# Fitting an antibody to an acidic face of a DUF5666 protein

How can an antibody hold a surface where acidic side chains are interspersed with tyrosines, a methionine and a lysine? Covering a nonpolar group releases water favorably, but covering a charge is costly unless a partner replaces that water. This is the problem posed by our target, a DUF5666 domain-containing protein from Ectothiorhodospiraceae.

Target sequence: MRGTVTLFNSEDGVAAVETEHGEFTVLGIMDDDAVAVGDIITGDLESLDYQVMNNETRGVSLSVYVEDTELPLEEAEQKLQ

Starting antibody Fv: VH: QVQLQESGPGLVKPSETLSLTCTVSGFSIYFHDLHWVRQAPGKGLEWLGVIKRDGTTDYNTPFTSRLTISVDTSKNQFSLKLSSVTAADTAVYYCARELAMAFMHWGQGTLVTVSS VL: EIVLTQSPDFQSVTPKEKVTITCRASQSVEGDLHWYQQKPDQSPKLLIKHASYLASGIPSRFSGSGSGTDFTLTINSLEAEDAATYYCQQSYTLPYTFGQGTKLEIK

This is the structural model for those sequences.
């Protein structure tokens, strides 16, 4: 499954990824330097817990903790505050 | 800016109920797991419990009969009540926000002394 | 419940030296082990998340390693401002638990 990083709070190490379904996945990013807004992420964006995904934009693996899945935009925005 | 601030009486008599409030700004408590941690003077950190974003709570085993954690989303506050206190409950009490399983944000802490 | 045992309890250290603090869990916590720094009269501050990842704004002289039951916090080239008490904490299972703490003092 493919998604686009739409929000990134680098101080807290948390990102929101908009999926192909138009919903949002909230990720804890293990290495903050491995992500930026606009990056394309592939992986299981609809399953919780630890995963290794791919940052296709940067050509690197991305170690994440999936905290929430299938959120509406407004909820994802509040979560990333 | 994210801020958490503990407030409540600094002195509580033995056998009474300790009551604290954590007032939060910079994020909505509705979307987060929120914790209480305490530290007796000169001692280590002790996890007390959590109120999760789904409204459920979990308490550390020694406190299951005495501890209540609750939320008031309209005030962006969550609270701790600890009943039947003794001198062993004298501590600095912290509220904390969990992000991706770690305690990212902490309050300043408030000392509560249990004394007659 | 999972007991975390830190070593040493206390260490007096000269600036610029390397410091190693260990945390051992009574059963596996996988990678769900975090490190906090607490200076006198201050709240704890997250240093290392998920065993090995620096929290935002933490100097690179701090590093963490380990998984399962054995974890290490390392301070390369200790600075005077690093005098504090250090705690490990597991979030693998409830109740969450902390190590007993390691106090570092400057000689």
């Amino acid at each position: 499954m493919r998604g686009t990083v739409t929000l990134f709070n680098s101080e807290d190490g948390v990102a929101a990824v908009e999926t192909e379904h138009g919903e949002f996945t909230v990720l804890g990013i293990m290495d903050d330097d491995a992500v930026a807004v606009g990056d394309i992420i592939t992986g299981d964006l609809e399953s919780l817990d630890y995963q290794v995904m791919n940052n296709e934009t940067r050509g690197v693996s991305l170690s994440v903790y999936v905290e929430d899945t299938e959120l509406p935009l407004e909820e994802a925005e509040q979560k990333l505050q | 800016q994210v801020q958490l601030q503990e407030s409540g009486p600094g002195l509580v008599k033995p056998s009474e109920t300790l009551s604290l409030t954590c007032t939060v700004s910079g994020f909505s408590i509705y979307f987060h797991d929120l914790h209480w941690v305490r530290q007796a003077p000169g001692k280590g950190l002790e996890w007390l419990g959590v109120i999760k974003r789904d409204g459920t709570t979990d308490y550390n085993t020694p406190f299951t009969s005495r501890l209540t954690i609750s939320v008031d989303t309209s005030k962006n506050q969550f609270s701790l009540k600890l009943s039947s206190v003794t001198a062993a409950d004298t501590a600095v009490y912290y509220c904390a926000r969990e992000l991706a399983m770690a305690f990212m944000h902490w309050g300043q802490g408030t000392l509560v002394t249990v004394s007659s | 419940e999972i007991v975390l045992t830190q070593s040493p309890d206390f260490q007096s250290v000269t600036p610029k030296e390397k410091v190693t603090i260990t945390c051992r869990a009574s059963q596996s916590v996988e990678g769900d082990l975090h490190w906090y720094q607490q200076k006198p009269d201050q709240s704890p501050k997250l240093l290392i998340k998920h065993a090995s990842y620096l929290a935002s704004g933490i100097p690179s002289r701090f590093s963490g390693s380990g998984s399962g039951t054995d974890f290490t916090l390392t301070i390369n080239s200790l600075e005077a401002e690093d005098a504090a008490t250090y705690y490990c904490q597991q979030s693998y299972t409830l109740p969450y638990t902390f190590g007993q703490g390691t106090k570092l003092e400057i000689k």

All structures and binding changes here are computational predictions, not laboratory observations. Numbering is sequential along each chain. Antibody residues are marked VH or VL, and unmarked residues belong to the target. Each candidate is built on the baseline, the best design so far.

## VH F27L and VL D32W

Problem: VH Phe27 grazes Gln81, while VL Asp32 lies against Tyr50 and hydrogen-bonds to it. What happens with leucine and tryptophan, respectively?

Solution: Predicted binding is about the same, so the starting design remains the baseline. The leucine still grazes Gln81, and the tryptophan covers Met30, Tyr50 and Tyr65. However, Tyr50 loses its hydrogen bonds to VL Asp32 and VL His50, which may offset the added burial.

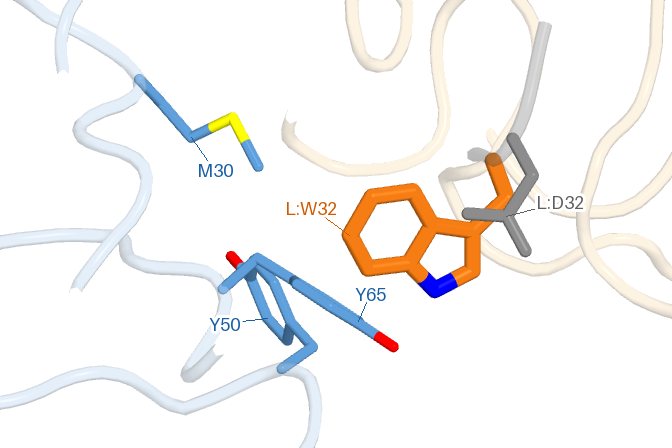
VL D32W, with the old side chain in gray, the new one in orange, and target Met30, Tyr50 and Tyr65 in blue. In every panel, a dashed line is a polar contact in that particular model; the text counts only contacts that most of the models share.

## VH M104N and VL G31L

Problem: VH Met104 rests against Asp12, and VL Gly31 has no stable contact. How do asparagine and leucine compare?

Solution: The pair is predicted to strengthen binding and becomes the baseline. VH Asn104 hydrogen-bonds to Asp12, and VL Leu31 meets Tyr50. An amide suits a carboxylate and a hydrocarbon suits a ring, so either change could be responsible.

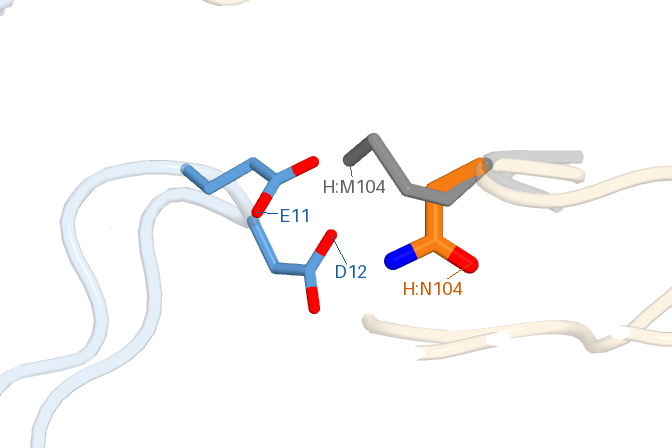
VH M104N beside target Glu11 and Asp12.

## VH S28N and VH R97H

Problem: VH Ser28 brushes Gln78 and Gln81, and VH Arg97 forms a salt bridge with Asp12. What follows when they become asparagine and histidine?

Solution: The modelled interaction gets much weaker, and the baseline stands. VH Asn28 hydrogen-bonds to Gln78, but VH His97 makes no lasting contact, and VH Asn104 loses its bond to Asp12. Histidine is probably too short and too seldom charged to replace arginine.

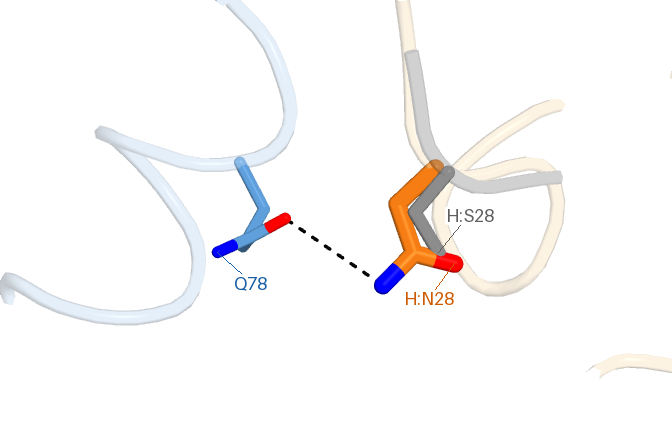
VH S28N beside target Gln78.

## VH F27L and VL H50M

Problem: VH Phe27 skims Gln81, while VL His50 contacts Met30 and Tyr50, hydrogen-bonding to the latter. What do leucine and methionine do here?

Solution: They are predicted to impair binding greatly and are dropped. The leucine still skims Gln81. VL Met50 keeps both neighbors but lacks the hydrogen bond, and VL Lys49 loses its bond to the Ile29 backbone. Since VH F27L also appears in a neutral candidate, suspicion falls on removing the histidine.

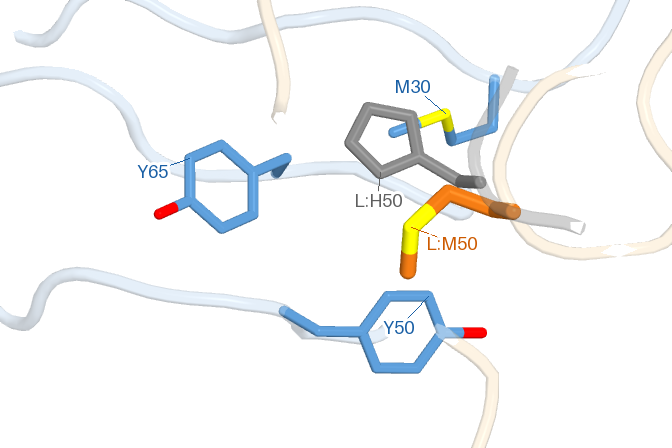
VL H50M among target Met30, Tyr50 and Tyr65.

## VH R97Y and VL L31F

Problem: Tyrosine replaces VH Arg97, which pairs with Asp12, and phenylalanine replaces VL Leu31, which touches Tyr50. How do the rings fare?

Solution: They are expected to hurt badly, and neither is kept. No reliable bound arrangement emerges, so the new contacts are unknown. Removing the charge that faces Asp12 is a plausible cause.

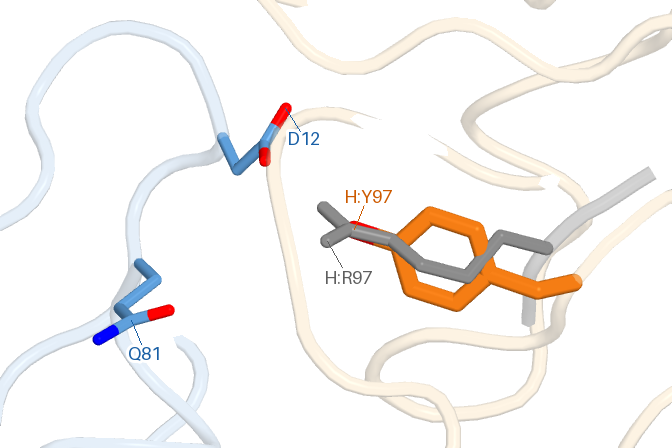
VH R97Y with target Asp12 and Gln81.

## VL Y53R and VL L54H

Problem: VL Tyr53 lies against Met30, while VL Leu54 has no regular partner. What is the effect of arginine and histidine?

Solution: This candidate is predicted to weaken binding and is set aside. VL Arg53 still touches Met30 and adds a salt bridge to Asp31, while VL His54 stays unengaged. VL Lys49 loses its bond to the Ile29 backbone. The new ion pair may not repay the loss of that bond and the ring.

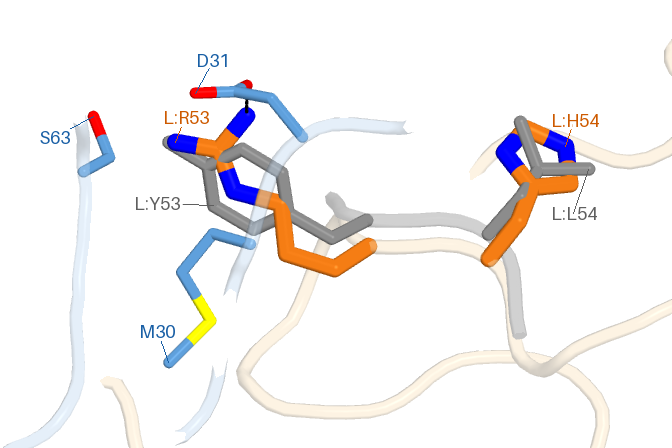
VL Y53R and VL L54H with target Met30, Asp31 and Ser63.

## VH F31Y and VH M101R

Problem: VH Phe31 sits against helical Glu75 and Gln78, and VH Met101 against Tyr65. What comes of tyrosine and arginine?

Solution: The modelled interaction gets stronger, and both changes carry forward. VH Tyr31 keeps the helix contacts and also leans on Lys79, with a backbone hydrogen bond to it. VH Arg101 stays on Tyr65. Its charge may suit this acidic target, although it forms no salt bridge and its contribution is not isolated.

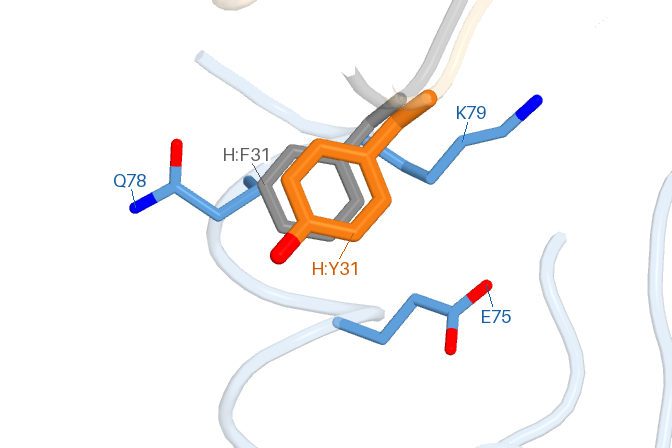
VH F31Y beside target Glu75, Gln78 and Lys79.

## VH R53E and VH R101F

Problem: VH Arg53 bridges to Glu67 and Asp68 but lies near the positive Lys79, and VH Arg101 touches Tyr65. What if they become glutamate and phenylalanine?

Solution: Together they are expected to hurt, leaving the baseline in place. VH Glu53 pairs with Lys79 but approaches the negative Asp68. VH Phe101 stays on Tyr65, while VL Leu31 leaves Tyr50. That lost contact, or removing both arginines opposite an acidic surface, could account for the decline.

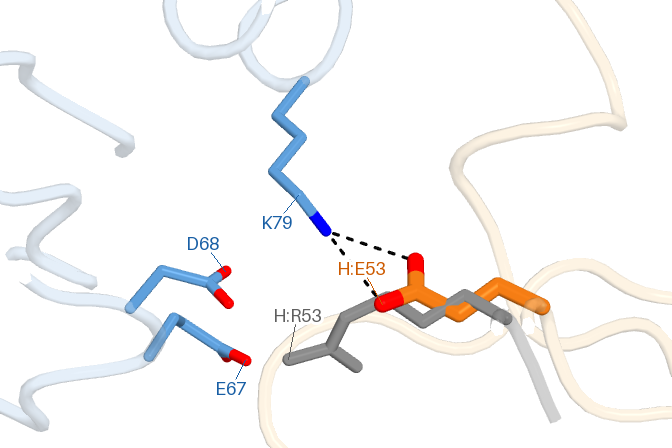
VH R53E among target Glu67, Asp68 and Lys79.

## VH L99R and VL S56Y

Problem: VH Leu99 contacts Asp12 and Val14, and VL Ser56 contacts Glu11. How do the larger arginine and tyrosine perform?

Solution: Little difference in binding is expected, and neither is adopted. VH Arg99 keeps Val14, bridges to Asp12 and Glu67, and hydrogen-bonds to the backbones of Lys79 and Gln81. VL Tyr56 covers Ser10 and Glu11. The cost of dehydrating these charges, plus the loss of VH Tyr31's backbone bond to Lys79, may cancel the gains.

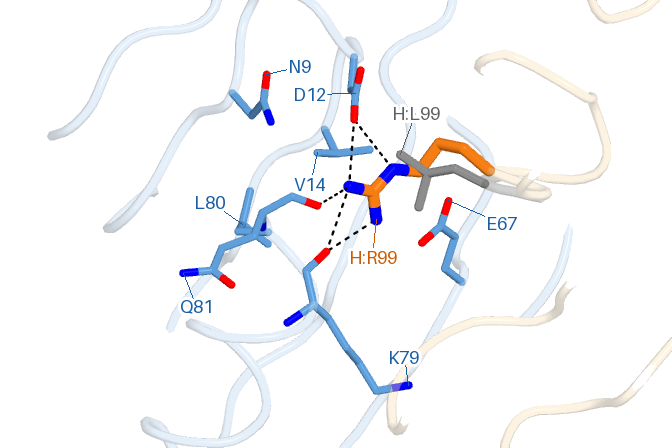
VH L99R with target residues including Asp12, Val14, Glu67, Lys79 and Gln81.

## VH H32F and VH R53E

Problem: VH His32 rests on Lys79, and VH Arg53, also near Lys79, pairs with Glu67 and Asp68. What do phenylalanine and glutamate bring?

Solution: They are predicted to improve binding and join the baseline. VH Phe32 lies against Lys79, while VH Glu53 forms a salt bridge with it despite nearby Asp68 and Glu75. VH Arg97 gains a bond to the Gln81 backbone. A ring and a carboxylate may jointly complement lysine's hydrocarbon stem and charged tip. VH R53E also occurs in a losing pair, so it cannot be credited alone.

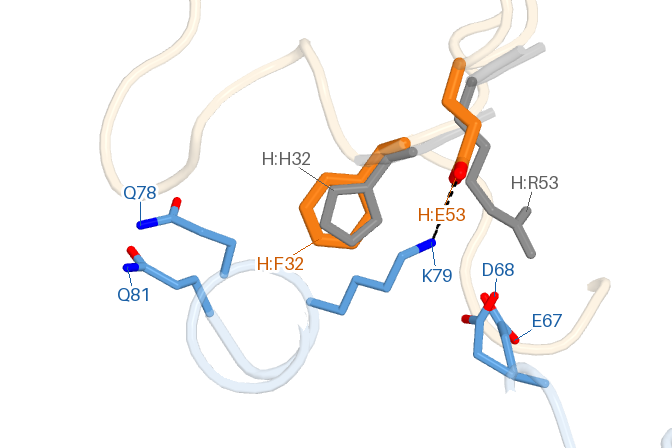
VH R53E and VH H32F with target Glu67, Asp68, Gln78, Lys79 and Gln81.

## VH A102L and VL D32Y

Problem: VH Ala102 has no persistent contact, and VL Asp32 touches and hydrogen-bonds to Tyr50. What results from leucine and tyrosine?

Solution: This pair is expected to help and becomes the baseline. VL Tyr32 nestles against Tyr50 and Tyr65 and hydrogen-bonds to Asp49, a bond the earlier tryptophan lacks. That combination probably suits the patch. VH Leu102 remains unengaged but might contribute by shaping its loop.

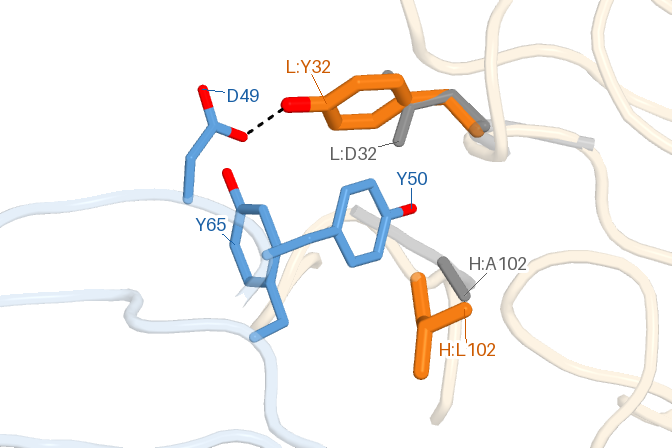
VL D32Y and VH A102L with target Asp49, Tyr50 and Tyr65.

## VH F27D and VL Y32V

Problem: VH Phe27 just reaches Gln81, and VL Tyr32 engages Asp49, Tyr50 and Tyr65. Where do aspartate and valine leave the design?

Solution: The changes are predicted to weaken binding and are discarded. VH Asp27 only brushes Gln78 and Gln81, and VH Arg97 loses its bond to Gln81. VL Val32 retains only Tyr50, presumably because it is too small to span the patch and has no hydroxyl.

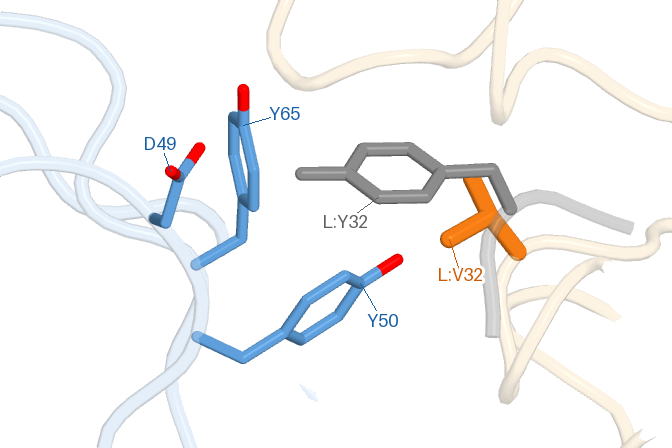
VL Y32V beside target Asp49, Tyr50 and Tyr65.

## VH Y31F and VH R101A

Problem: VH Tyr31 lies along Glu75, Gln78 and Lys79, and VH Arg101 touches and hydrogen-bonds to Tyr65. What happens on trimming them to phenylalanine and alanine?

Solution: The modelled interaction holds roughly steady, and the baseline is retained. VH Phe31 contacts Glu75 and Gln78, with a backbone bond to Lys79. VH Ala101 still meets Tyr65, though VL Lys49 loses a salt bridge to target Asp32. Neither the hydroxyl nor the arginine appears essential, leaving their earlier joint gain unexplained by these contacts.

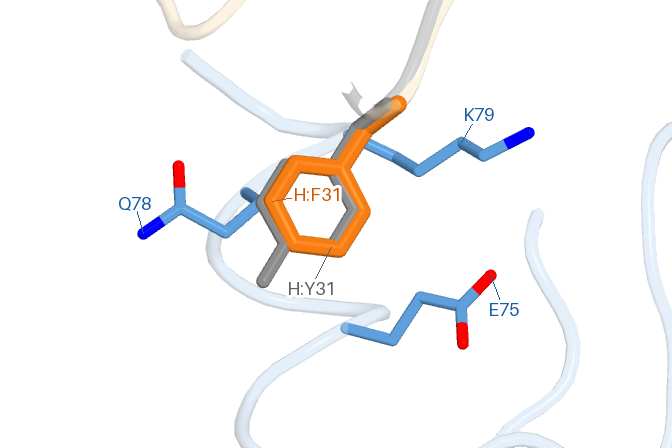
VH Y31F beside target Glu75, Gln78 and Lys79.

## VH L34H and VH L99T

Problem: VH Leu34 makes no sustained contact, while VH Leu99 touches Val14 and Glu67. How do histidine and threonine compare?

Solution: Binding is predicted to stay much as it is, so the baseline does too. VH His34 remains unengaged, and VH Thr99 only grazes Val14 and Glu67. Together with the arginine result, this suggests that VH position 99 is tolerant.

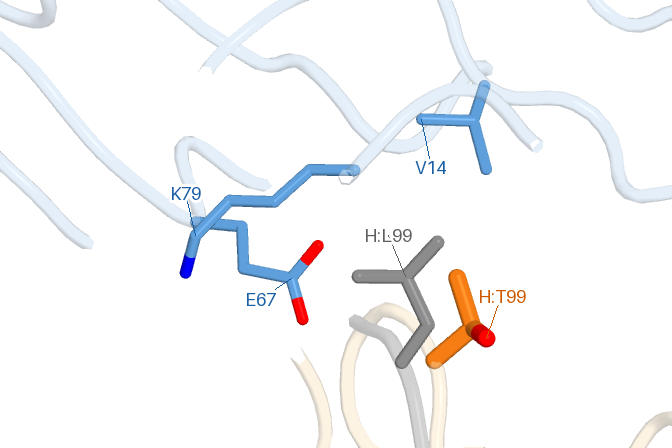
VH L99T with target Val14, Glu67 and Lys79.

## VH R97Q and VH H105R

Problem: VH Arg97 holds Asp12 and the Gln81 backbone, and VH His105 touches and hydrogen-bonds to Asp12. What if they become glutamine and arginine?

Solution: The exchange is predicted to impair binding and is not kept. VH Gln97 loses steady contact, while VH Arg105 takes over the salt bridge to Asp12. This may explain why the decline is milder than in the other candidates lacking VH Arg97, but the Gln81 bond goes unreplaced.

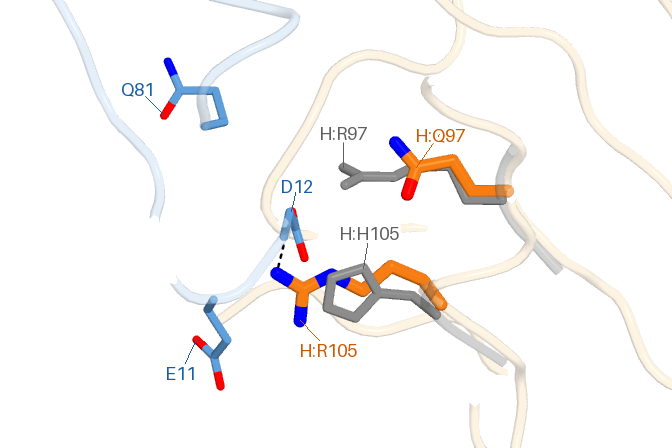
VH H105R and VH R97Q with target Glu11, Asp12 and Gln81.

## VL Y32F and VL K49Q

Problem: VL Tyr32 bonds to Asp49 and touches Tyr50 and Tyr65. Framework residue VL Lys49 bonds to the Ile29 backbone, touches Met30 and pairs with target Asp32. What do phenylalanine and glutamine do?

Solution: The modelled interaction gets weaker, so the baseline stays. VL Phe32 keeps the ring contacts but loses Asp49, and VL Gln49 merely skims Ile29 and Met30. Either loss of polar bonding could be the cause.

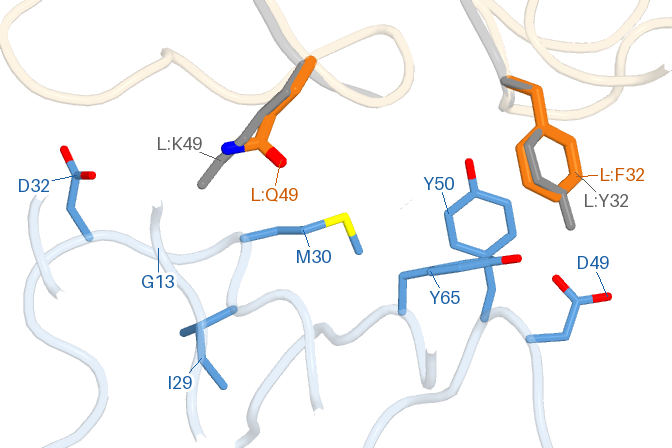
VL Y32F and VL K49Q with target residues including Ile29, Met30, Asp32, Asp49, Tyr50 and Tyr65.

## VL Y53K and VL L54K

Problem: VL Tyr53 rests on Met30, which VL Leu54 scarcely reaches. How does lysine fare at both positions?

Solution: The lysines are expected to hurt and are left out. VL Lys53 still touches Met30, VL Lys54 only grazes target Asp32, and neither forms a salt bridge. As the earlier arginine also suggests, a ring may cover methionine better than a flexible, charged chain.

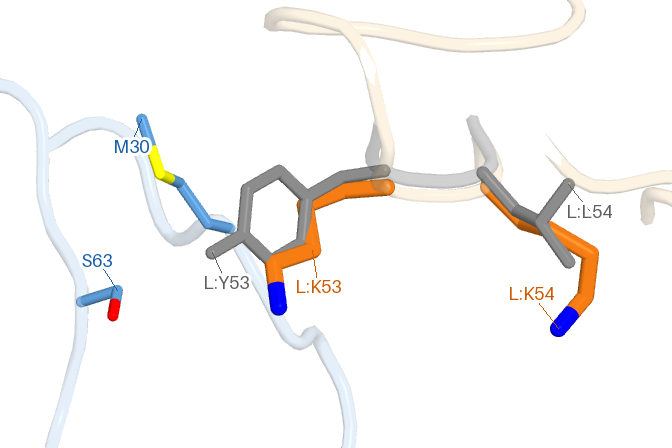
VL Y53K and VL L54K with target Met30 and Ser63.

## The final design

The best design carries VH F31Y, H32F, R53E, M101R, A102L and M104N, with VL G31L and D32Y. It is predicted to bind far more strongly than the starting antibody, and its interface is modelled with confidence.

Final sequence: VH: QVQLQESGPGLVKPSETLSLTCTVSGFSIYYFDLHWVRQAPGKGLEWLGVIKEDGTTDYNTPFTSRLTISVDTSKNQFSLKLSSVTAADTAVYYCARELARLFNHWGQGTLVTVSS VL: EIVLTQSPDFQSVTPKEKVTITCRASQSVELYLHWYQQKPDQSPKLLIKHASYLASGIPSRFSGSGSGTDFTLTINSLEAEDAATYYCQQSYTLPYTFGQGTKLEIK

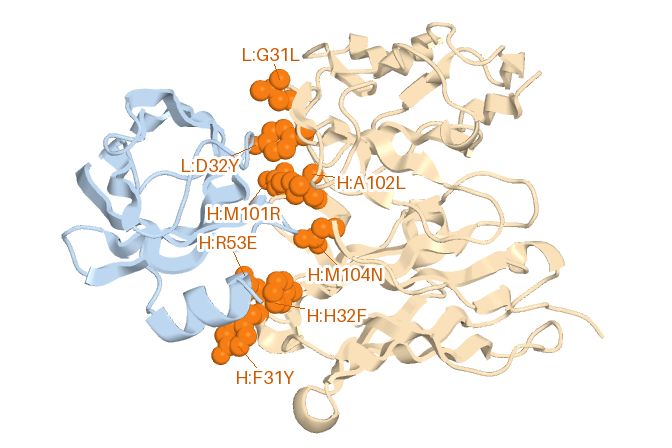
The final complex, with the target in pale blue, the antibody in pale orange, and side chains that differ from the start as orange spheres.

## What this target wants

Because the changes come in pairs, preferences at single positions are inferences. At Asp12, the predictions favor a salt bridge from VH Arg97, supported by polar VH Asn104 and VH His105. Around Asp49, Tyr50 and Tyr65, they favor rings that also hydrogen-bond, VL Tyr32 and VL His50, alongside nonpolar VL Leu31. Near Met30, they favor aromatic VL Tyr53 and positive VL Lys49. At the helix, they favor aromatic residues at VH positions 31 and 32, with VH Glu53 facing Lys79 when VH Phe32 accompanies it.

VH position 99 appears permissive, and VH position 101 seems to accept alanine as well as arginine. The predictions argue most strongly against replacing VH Arg97 or VL His50, and also against trimming VL Tyr32, neutralizing VL Lys49 or trading VL Tyr53 for a cation. Even on this acidic surface, extra positive charge or additional salt bridges do not guarantee stronger predicted binding.